# Redesigning a minibinder against RsfS

The target is ribosomal silencing factor RsfS from an Acetobacteraceae bacterium: MTENKYTLALDERIAKIEESLDDDKALDIVTLDIGKQSNFAQRMIVAVGESQRQLVAMAYHLKSLFKEWNETSSIEGLEVESGWIVLDGGDIVIHLLLPEKRELYSIEKIWSAAFDKGSVEVVEG

The starting design is a 66-residue minibinder: SSEEERLEIERSKQALQGLIELIRNGASVEEVRRYFEEFMKERRHPMVRVMARKVFERFLRRKAQQ

A model of the two together, with the target as the first chain:
């Protein structure tokens, strides 16, 4: 049974993204289901890297994965150097942060109304 | 200072939450655009501005599909 390269399911893509982040030694990888509560994205992934250089490397590795899937993506935050990088893959948005920014920014709270509806799945690293 | 950064991100996040809430509650395109324009007039954390723009642009894209 053969599936074409454009039918990889959302959860399969998430698993590959989590694998890529783990291979790059990301910490505290969390996957949240935000699609039921917003029209922004279906999944949000948050992960921690210990240096700006590591964040950038992780983002480019993920961009390569999206290219393998023939999916568009963009990396935001390279010029800002705030310790926060976003890979925007449309249905999947990945936030990469330095440890102190992860705690300080608590970006999950931006979507708090969505989380309160019990639609969030947390993946422990 | 670290205190200034904390205040900036918190205010920026609260404003972005407001945008998301307006959209979730079914606000009109006009109301959402007005909020977004006011959002962008204020000094905001750069990455929160990026996220707000993406939220707004996707909202508009969805409305165009209706």
């Amino acid at each position: 049974m053969t599936e074409n390269k454009y039918t990889l399911a959302l959860d399969e893509r998430i698993a590959k993204i989590e694998e890529s982040l783990d291979d790059d030694k990301a910490l505290d990888i969390v996957t949240l289901d935000i699609g039921k509560q917003s029209n922004f994205a279906q999944r949000m992934i948050v992960a921690v890297g210990e240096s700006q250089r590591q964040l950038v490397a992780m983002a480019y590795h993920l961009k390569s994965l999206f290219k393998e899937w023939n999916e568009t993506s963009s990396i935001e935050g390279l010029e800002v150097e705030s310790g926060w990088i976003v890979l925007d893959g449309g249905d999947i948005v990945i936030h990469l942060l330095l440890p102190e920014k992860r705690e300080l920014y608590s970006i999950e709270k931006i979507w708090s109304a969505a989380f309160d509806k019990g639609s969030v799945e947390v993946v422990e690293g | 200072s670290s205190e200034e950064e904390r205040l900036e991100i918190e205010r920026s996040k609260q404003a972005l939450q407001g945008l998301i809430e307006l959209i979730r509650n079914g606000a009109s395109v006009e109301e959402v655009r007005r909020y977004f324009e006011e959002f962008m007039k204020e000094r905001r954390h750069p990455m929160v501005r990026v996220m707000a723009r993406k939220v707004f642009e996707r909202f508009l894209r969805r409305k165009a599909q209706q």

The site has a largely hydrophobic core, with target W84 and V86 on strands and Y105, I110 and W111 in helices. Beside it lie the target's acidic E76 and D88 and a loop carrying N39 and F40. Binder helix 1 runs along the helical part, while helix 3 covers the strands and that loop.

All structures and binding outcomes here are computed, and none has been measured. Each trial is compared with the parent sequence, meaning the best design so far, and substitutions always refer to the binder.

## 1. V50T

V50T gives a predicted gain in affinity and is carried forward. Both side chains rest against target E76 from helix 3. Threonine keeps valine's branched shape but replaces a methyl with a hydroxyl, which may suit a charged neighbour better, although no new hydrogen bond appears.

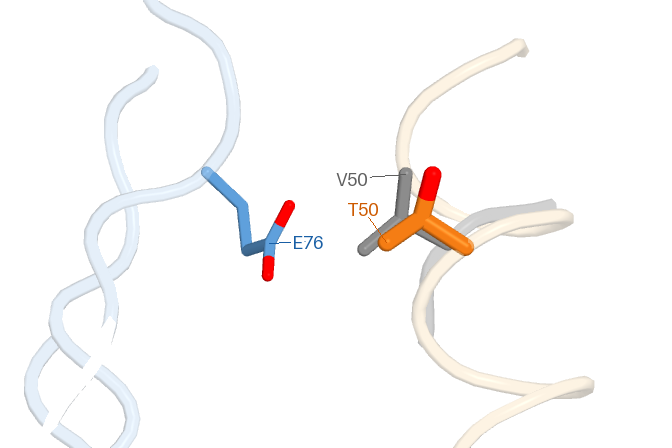
V50T beside target E76, with the old side chain in gray, the new one in orange and the target in blue. The close-ups each come from a single predicted structure, whose polar contacts are dashed; the text counts only contacts that most of the models share.

## 2. I20R

With I20R, predicted affinity decreases. Isoleucine on helix 1 lies against target W111, whereas arginine hydrogen-bonds to the backbone of target A114, with the binder docked differently. That polar contact is probably poor compensation for uncovering an aromatic surface.

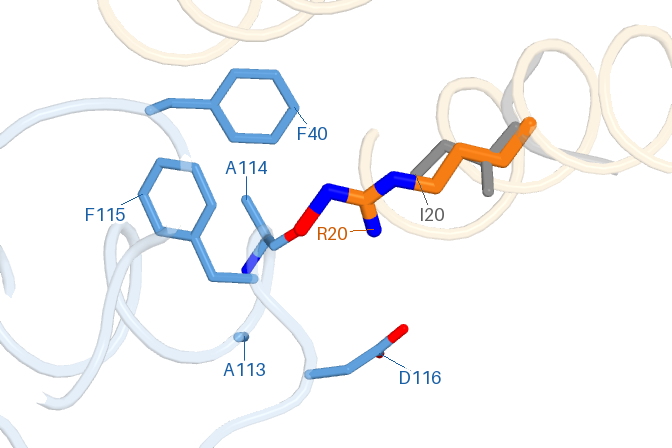
I20R near target F40, A114 and F115, with the old binder overlaid on the new pose.

## 3. S2P

S2P produces a large predicted loss. Serine has no stable target contact, and proline only grazes target L104. Yet the binder shifts, separating its L16 from target I110 and costing its K13 and H45 contacts with target Y105. Proline may alter the start of helix 1, but the local contacts do not explain so large an effect.

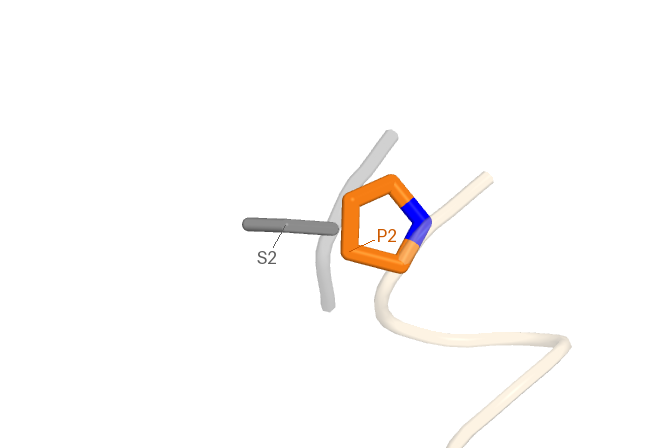
S2P, with no target residue close enough to draw.

## 4. Q17H

Q17H leaves predicted affinity about the same and is not kept. Glutamine sits against target I110, while histidine hydrogen-bonds to that residue's backbone and meets target F115. Binder I20 also picks up target I110, but these additions bring no clear benefit.

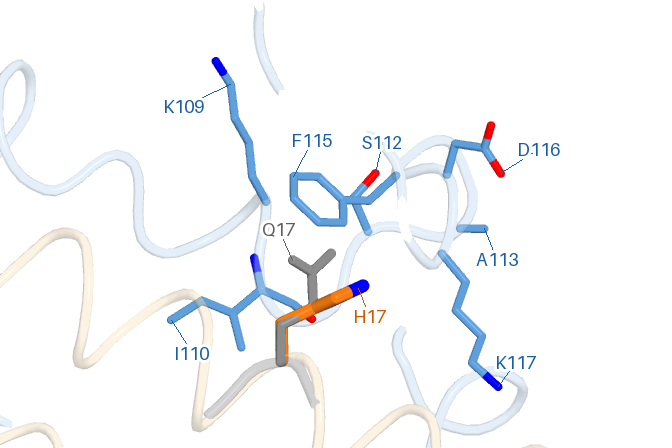
Q17H among target K109, I110, S112 and F115.

## 5. R34A

R34A makes essentially no difference to predicted binding, so the parent sequence stands. Neither side chain at this helix 2 position holds a contact with the target, which is consistent with the neutral result.

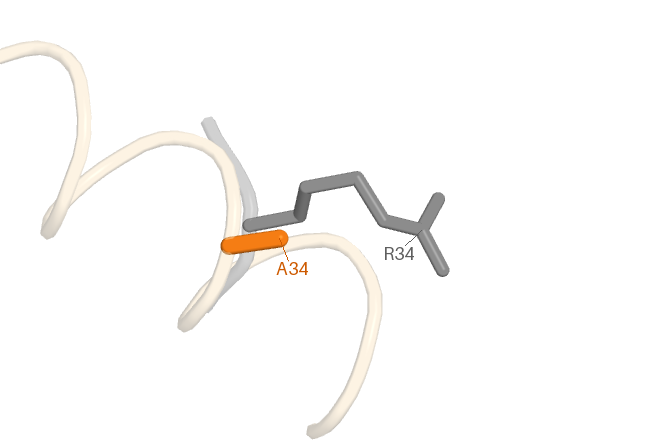
R34A, with no target residue within drawing distance.

## 6. I9L/Q17E

I9L/Q17E is predicted to bind much more weakly. In the parent sequence, I9 touches target Y105 and Q17 touches target I110. The variant cannot be placed reliably on the target, so its contacts are unknown, and this trial cannot divide the loss between the substitutions.

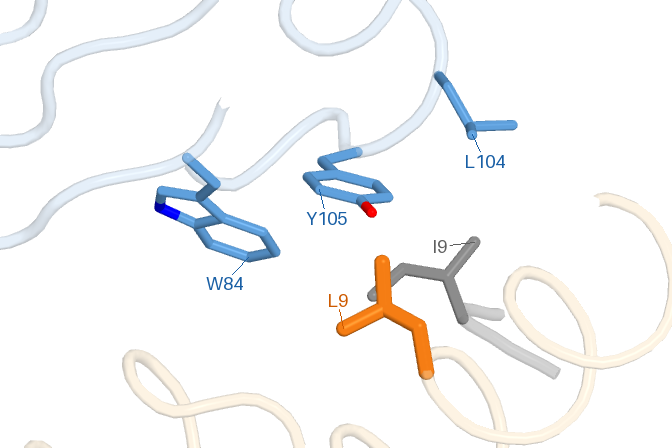
The I9L substitution with target W84, L104 and Y105.

## 7. K54F

K54F sharply decreases predicted affinity. Lysine lies against target F40 and forms salt bridges with target E76 and D88. Phenylalanine still touches F40 and D88 and reaches target V93, but it cannot pair with either acid. Losing the positive charge is the likely cause.

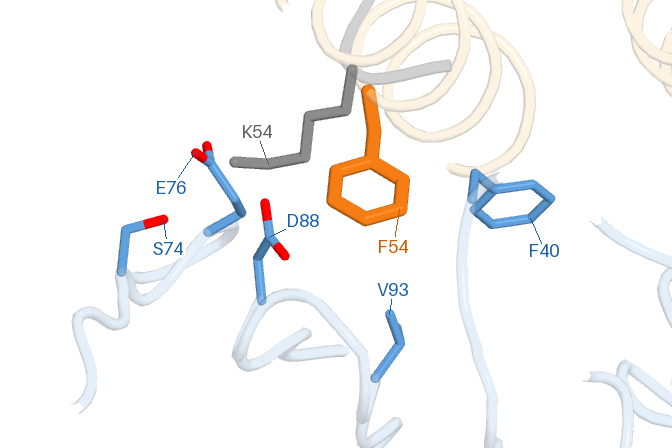
K54F with target F40, E76, D88 and V93.

## 8. I9L

I9L alone gives a predicted loss. Leucine still meets target Y105, but binder H45 loses both its hydrogen bond and its packing with that tyrosine, and binder E5 leaves target L104. Isoleucine's shape may support this cluster better. The loss is smaller than in trial 6, suggesting that Q17E added harm there.

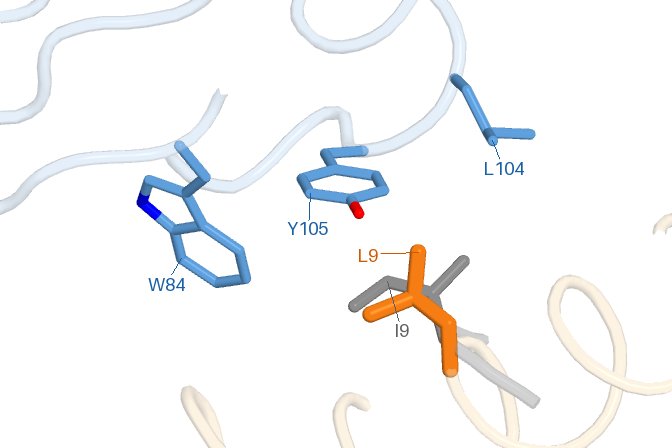
I9L beside target W84, L104 and Y105.

## 9. M51I

M51I is predicted to bind more tightly and joins V50T in the parent sequence. Methionine reaches target F40 and H95, whereas isoleucine settles against target W84. A compact, less flexible side chain may fit well on that ring. The predicted gain comes even though binder P46 and M47 lose touch with target V80 and G77, respectively.

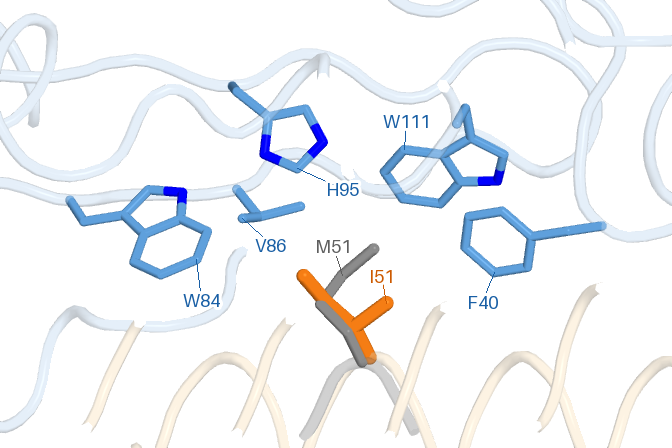
M51I among target F40, W84, V86 and H95.

## 10. R62E

R62E brings a large predicted loss. Arginine lies along target N39 and hydrogen-bonds to its backbone. Glutamate makes no lasting contact, and the binder adopts another pose. A carboxylate cannot replace arginine as a hydrogen-bond donor, so the end of helix 3 probably loses an anchor.

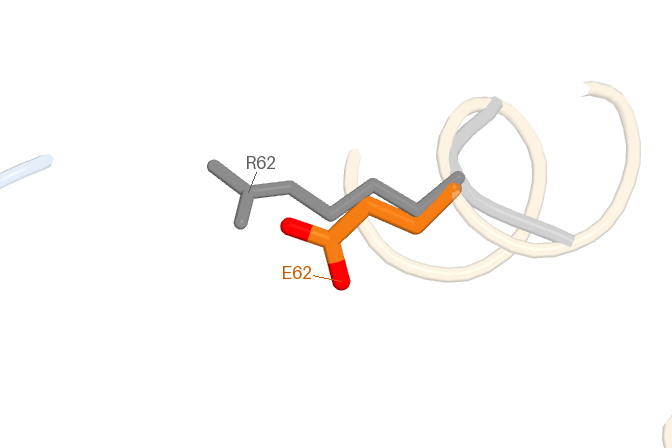
R62E with the old binder overlaid on the new pose and no target residue near enough to show.

## 11. L16V/M47L

Predicted affinity decreases steeply with L16V/M47L. The shorter valine loses leucine's contact with target I110. Position 47 keeps target W84 but trades E76 and V86 for I110 and W111, and the binder sits differently. Both substitutions preserve hydrophobicity, so reach and shape seem to matter, though either change could be responsible.

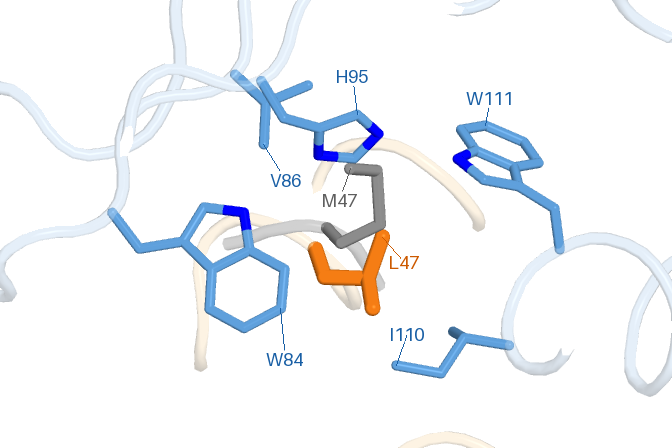
M47L near target W84, I110 and W111, with the old binder overlaid on the new pose.

## 12. Q17H/M47L

Q17H/M47L is predicted to bind far more weakly. Glutamine only brushes target K109 and I110, while histidine meets A113 and A114. Position 47 exchanges target E76 for H95. Hydrogen bonds disappear between binder H45 and target Y105, and between binder R58 and the backbone of target G90. M47L is the likelier culprit, since it is shared with trial 11 and Q17H was neutral earlier, but it has not been isolated.

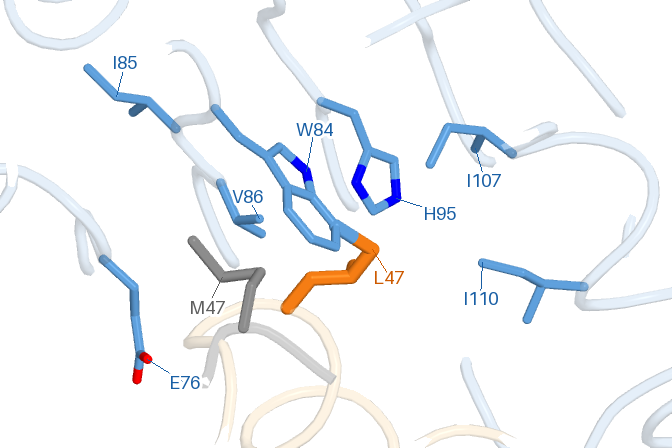
M47L with target E76, W84, V86 and H95.

## 13. Q17H/V48M

With Q17H/V48M, predicted affinity increases, and both substitutions enter the parent sequence. Histidine replaces glutamine's glancing contacts with a hydrogen bond to the backbone of target I110 and packing against F115. At position 48, valine touches only target W84, while methionine spans W84, Y105 and I110.

Helix 1 contacts also change: binder I9, K13 and Q14 gain packing with target L104, Y105 and F115, respectively, while binder E5 lets go. Methionine may help by linking the strand and helical parts of the site. However, V48M is not tested alone, so the credit belongs to the pair.

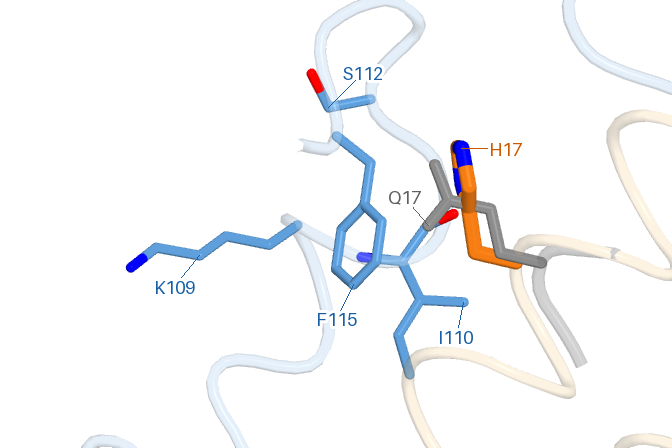
Q17H beside target K109, I110, S112 and F115.

## 14. K54N

K54N results in a predicted loss. Asparagine stays against target F40 and hydrogen-bonds to target D88, but the salt bridges to E76 and D88 are gone. Together with K54F, this suggests that the position needs a positive charge, for which a neutral polar group is only a partial substitute.

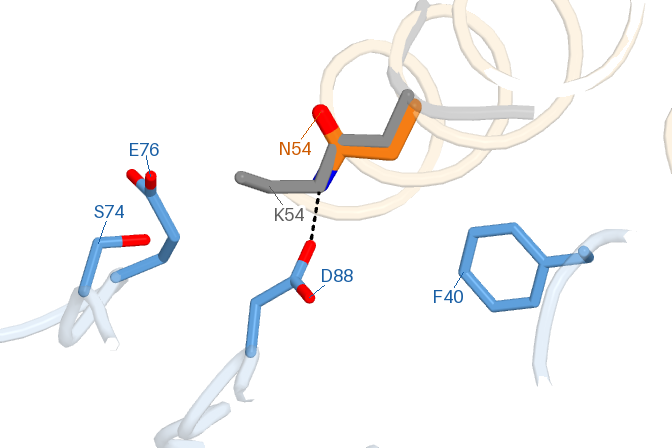
K54N with target F40, S74, E76 and D88.

## 15. I51M

The reversion I51M leaves predicted affinity roughly unchanged, so isoleucine stays. Methionine retains target W84 and adds F40, V86 and H95, without a clear benefit. Isoleucine's advantage in trial 9 therefore seems to depend on context, perhaps on whether nearby binder position 48 is valine or methionine.

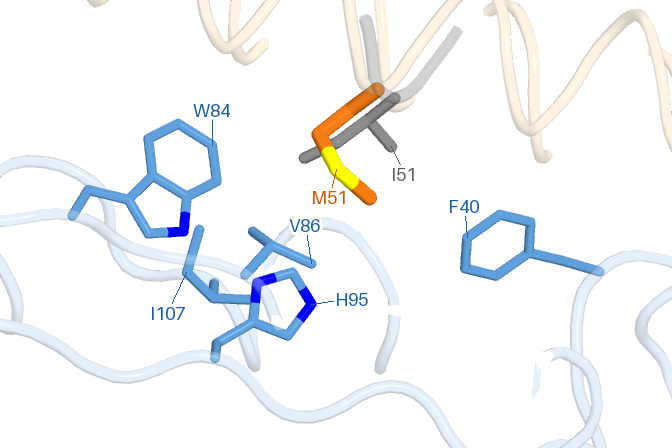
I51M among target F40, W84, V86 and H95.

## 16. I20M/R62E

I20M/R62E is predicted to bind more weakly. Position 20 keeps target W111 but loses I110, and glutamate again gives up target N39. Binder E5 re-engages target K101 and Y105, while the packing that binder I9, K13 and Q14 gained in trial 13 disappears. R62E plausibly contributes, given trial 10. The loss is milder here, but the parent sequence also differs, so I20M cannot be credited with softening it.

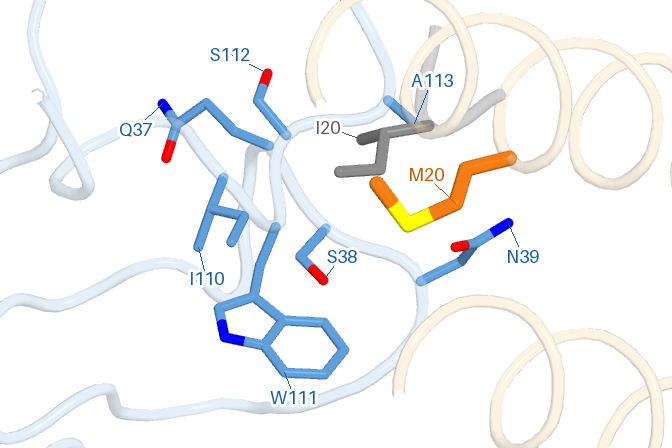
I20M near target Q37, N39, I110 and W111.

## The best design and what the target wants

The best design carries Q17H/V48M/V50T/M51I, has a confidently modelled interface and is predicted to bind much more tightly than the start: SSEEERLEIERSKQALHGLIELIRNGASVEEVRRYFEEFMKERRHPMMRTIARKVFERFLRRKAQQ

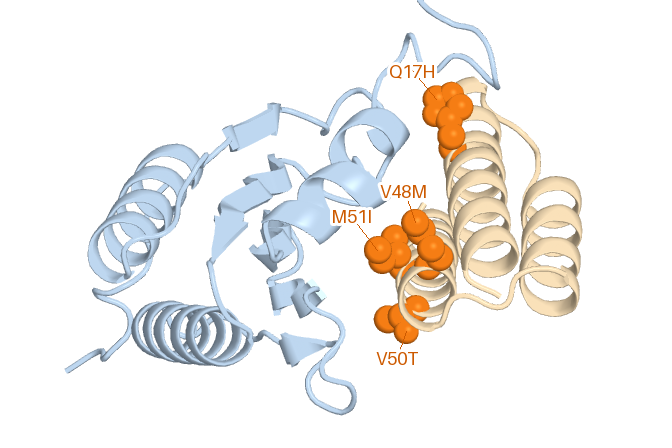
The final complex, with the target in pale blue, the binder in pale orange and the side chains that differ from the start as orange spheres.

The predictions favor closely fitted hydrophobic side chains over the core of the site. On binder helix 3, M47, M48 and I51 gather around target W84, with methionine also acceptable at 51 in the final background. On helix 1, I9 covers target L104 and Y105, L16 meets I110, and I20 meets both I110 and W111.

Around that core, the predictions favor polar and positive groups. Binder K54 pairs with target E76 and D88, R62 holds the backbone of target N39, and a small polar T50 sits beside E76. Binder H17 bonds to the backbone of target I110, though it shows a predicted gain only together with M48. Binder H45 and R58 also make polar contacts, but neither is tested directly.

The predictions disfavor removing the positive charge at binder position 54, reversing it at 62, and placing arginine at 20 or proline at 2. Even conservative changes call for care: I9L lowers predicted affinity alone, as do both pairs containing M47L.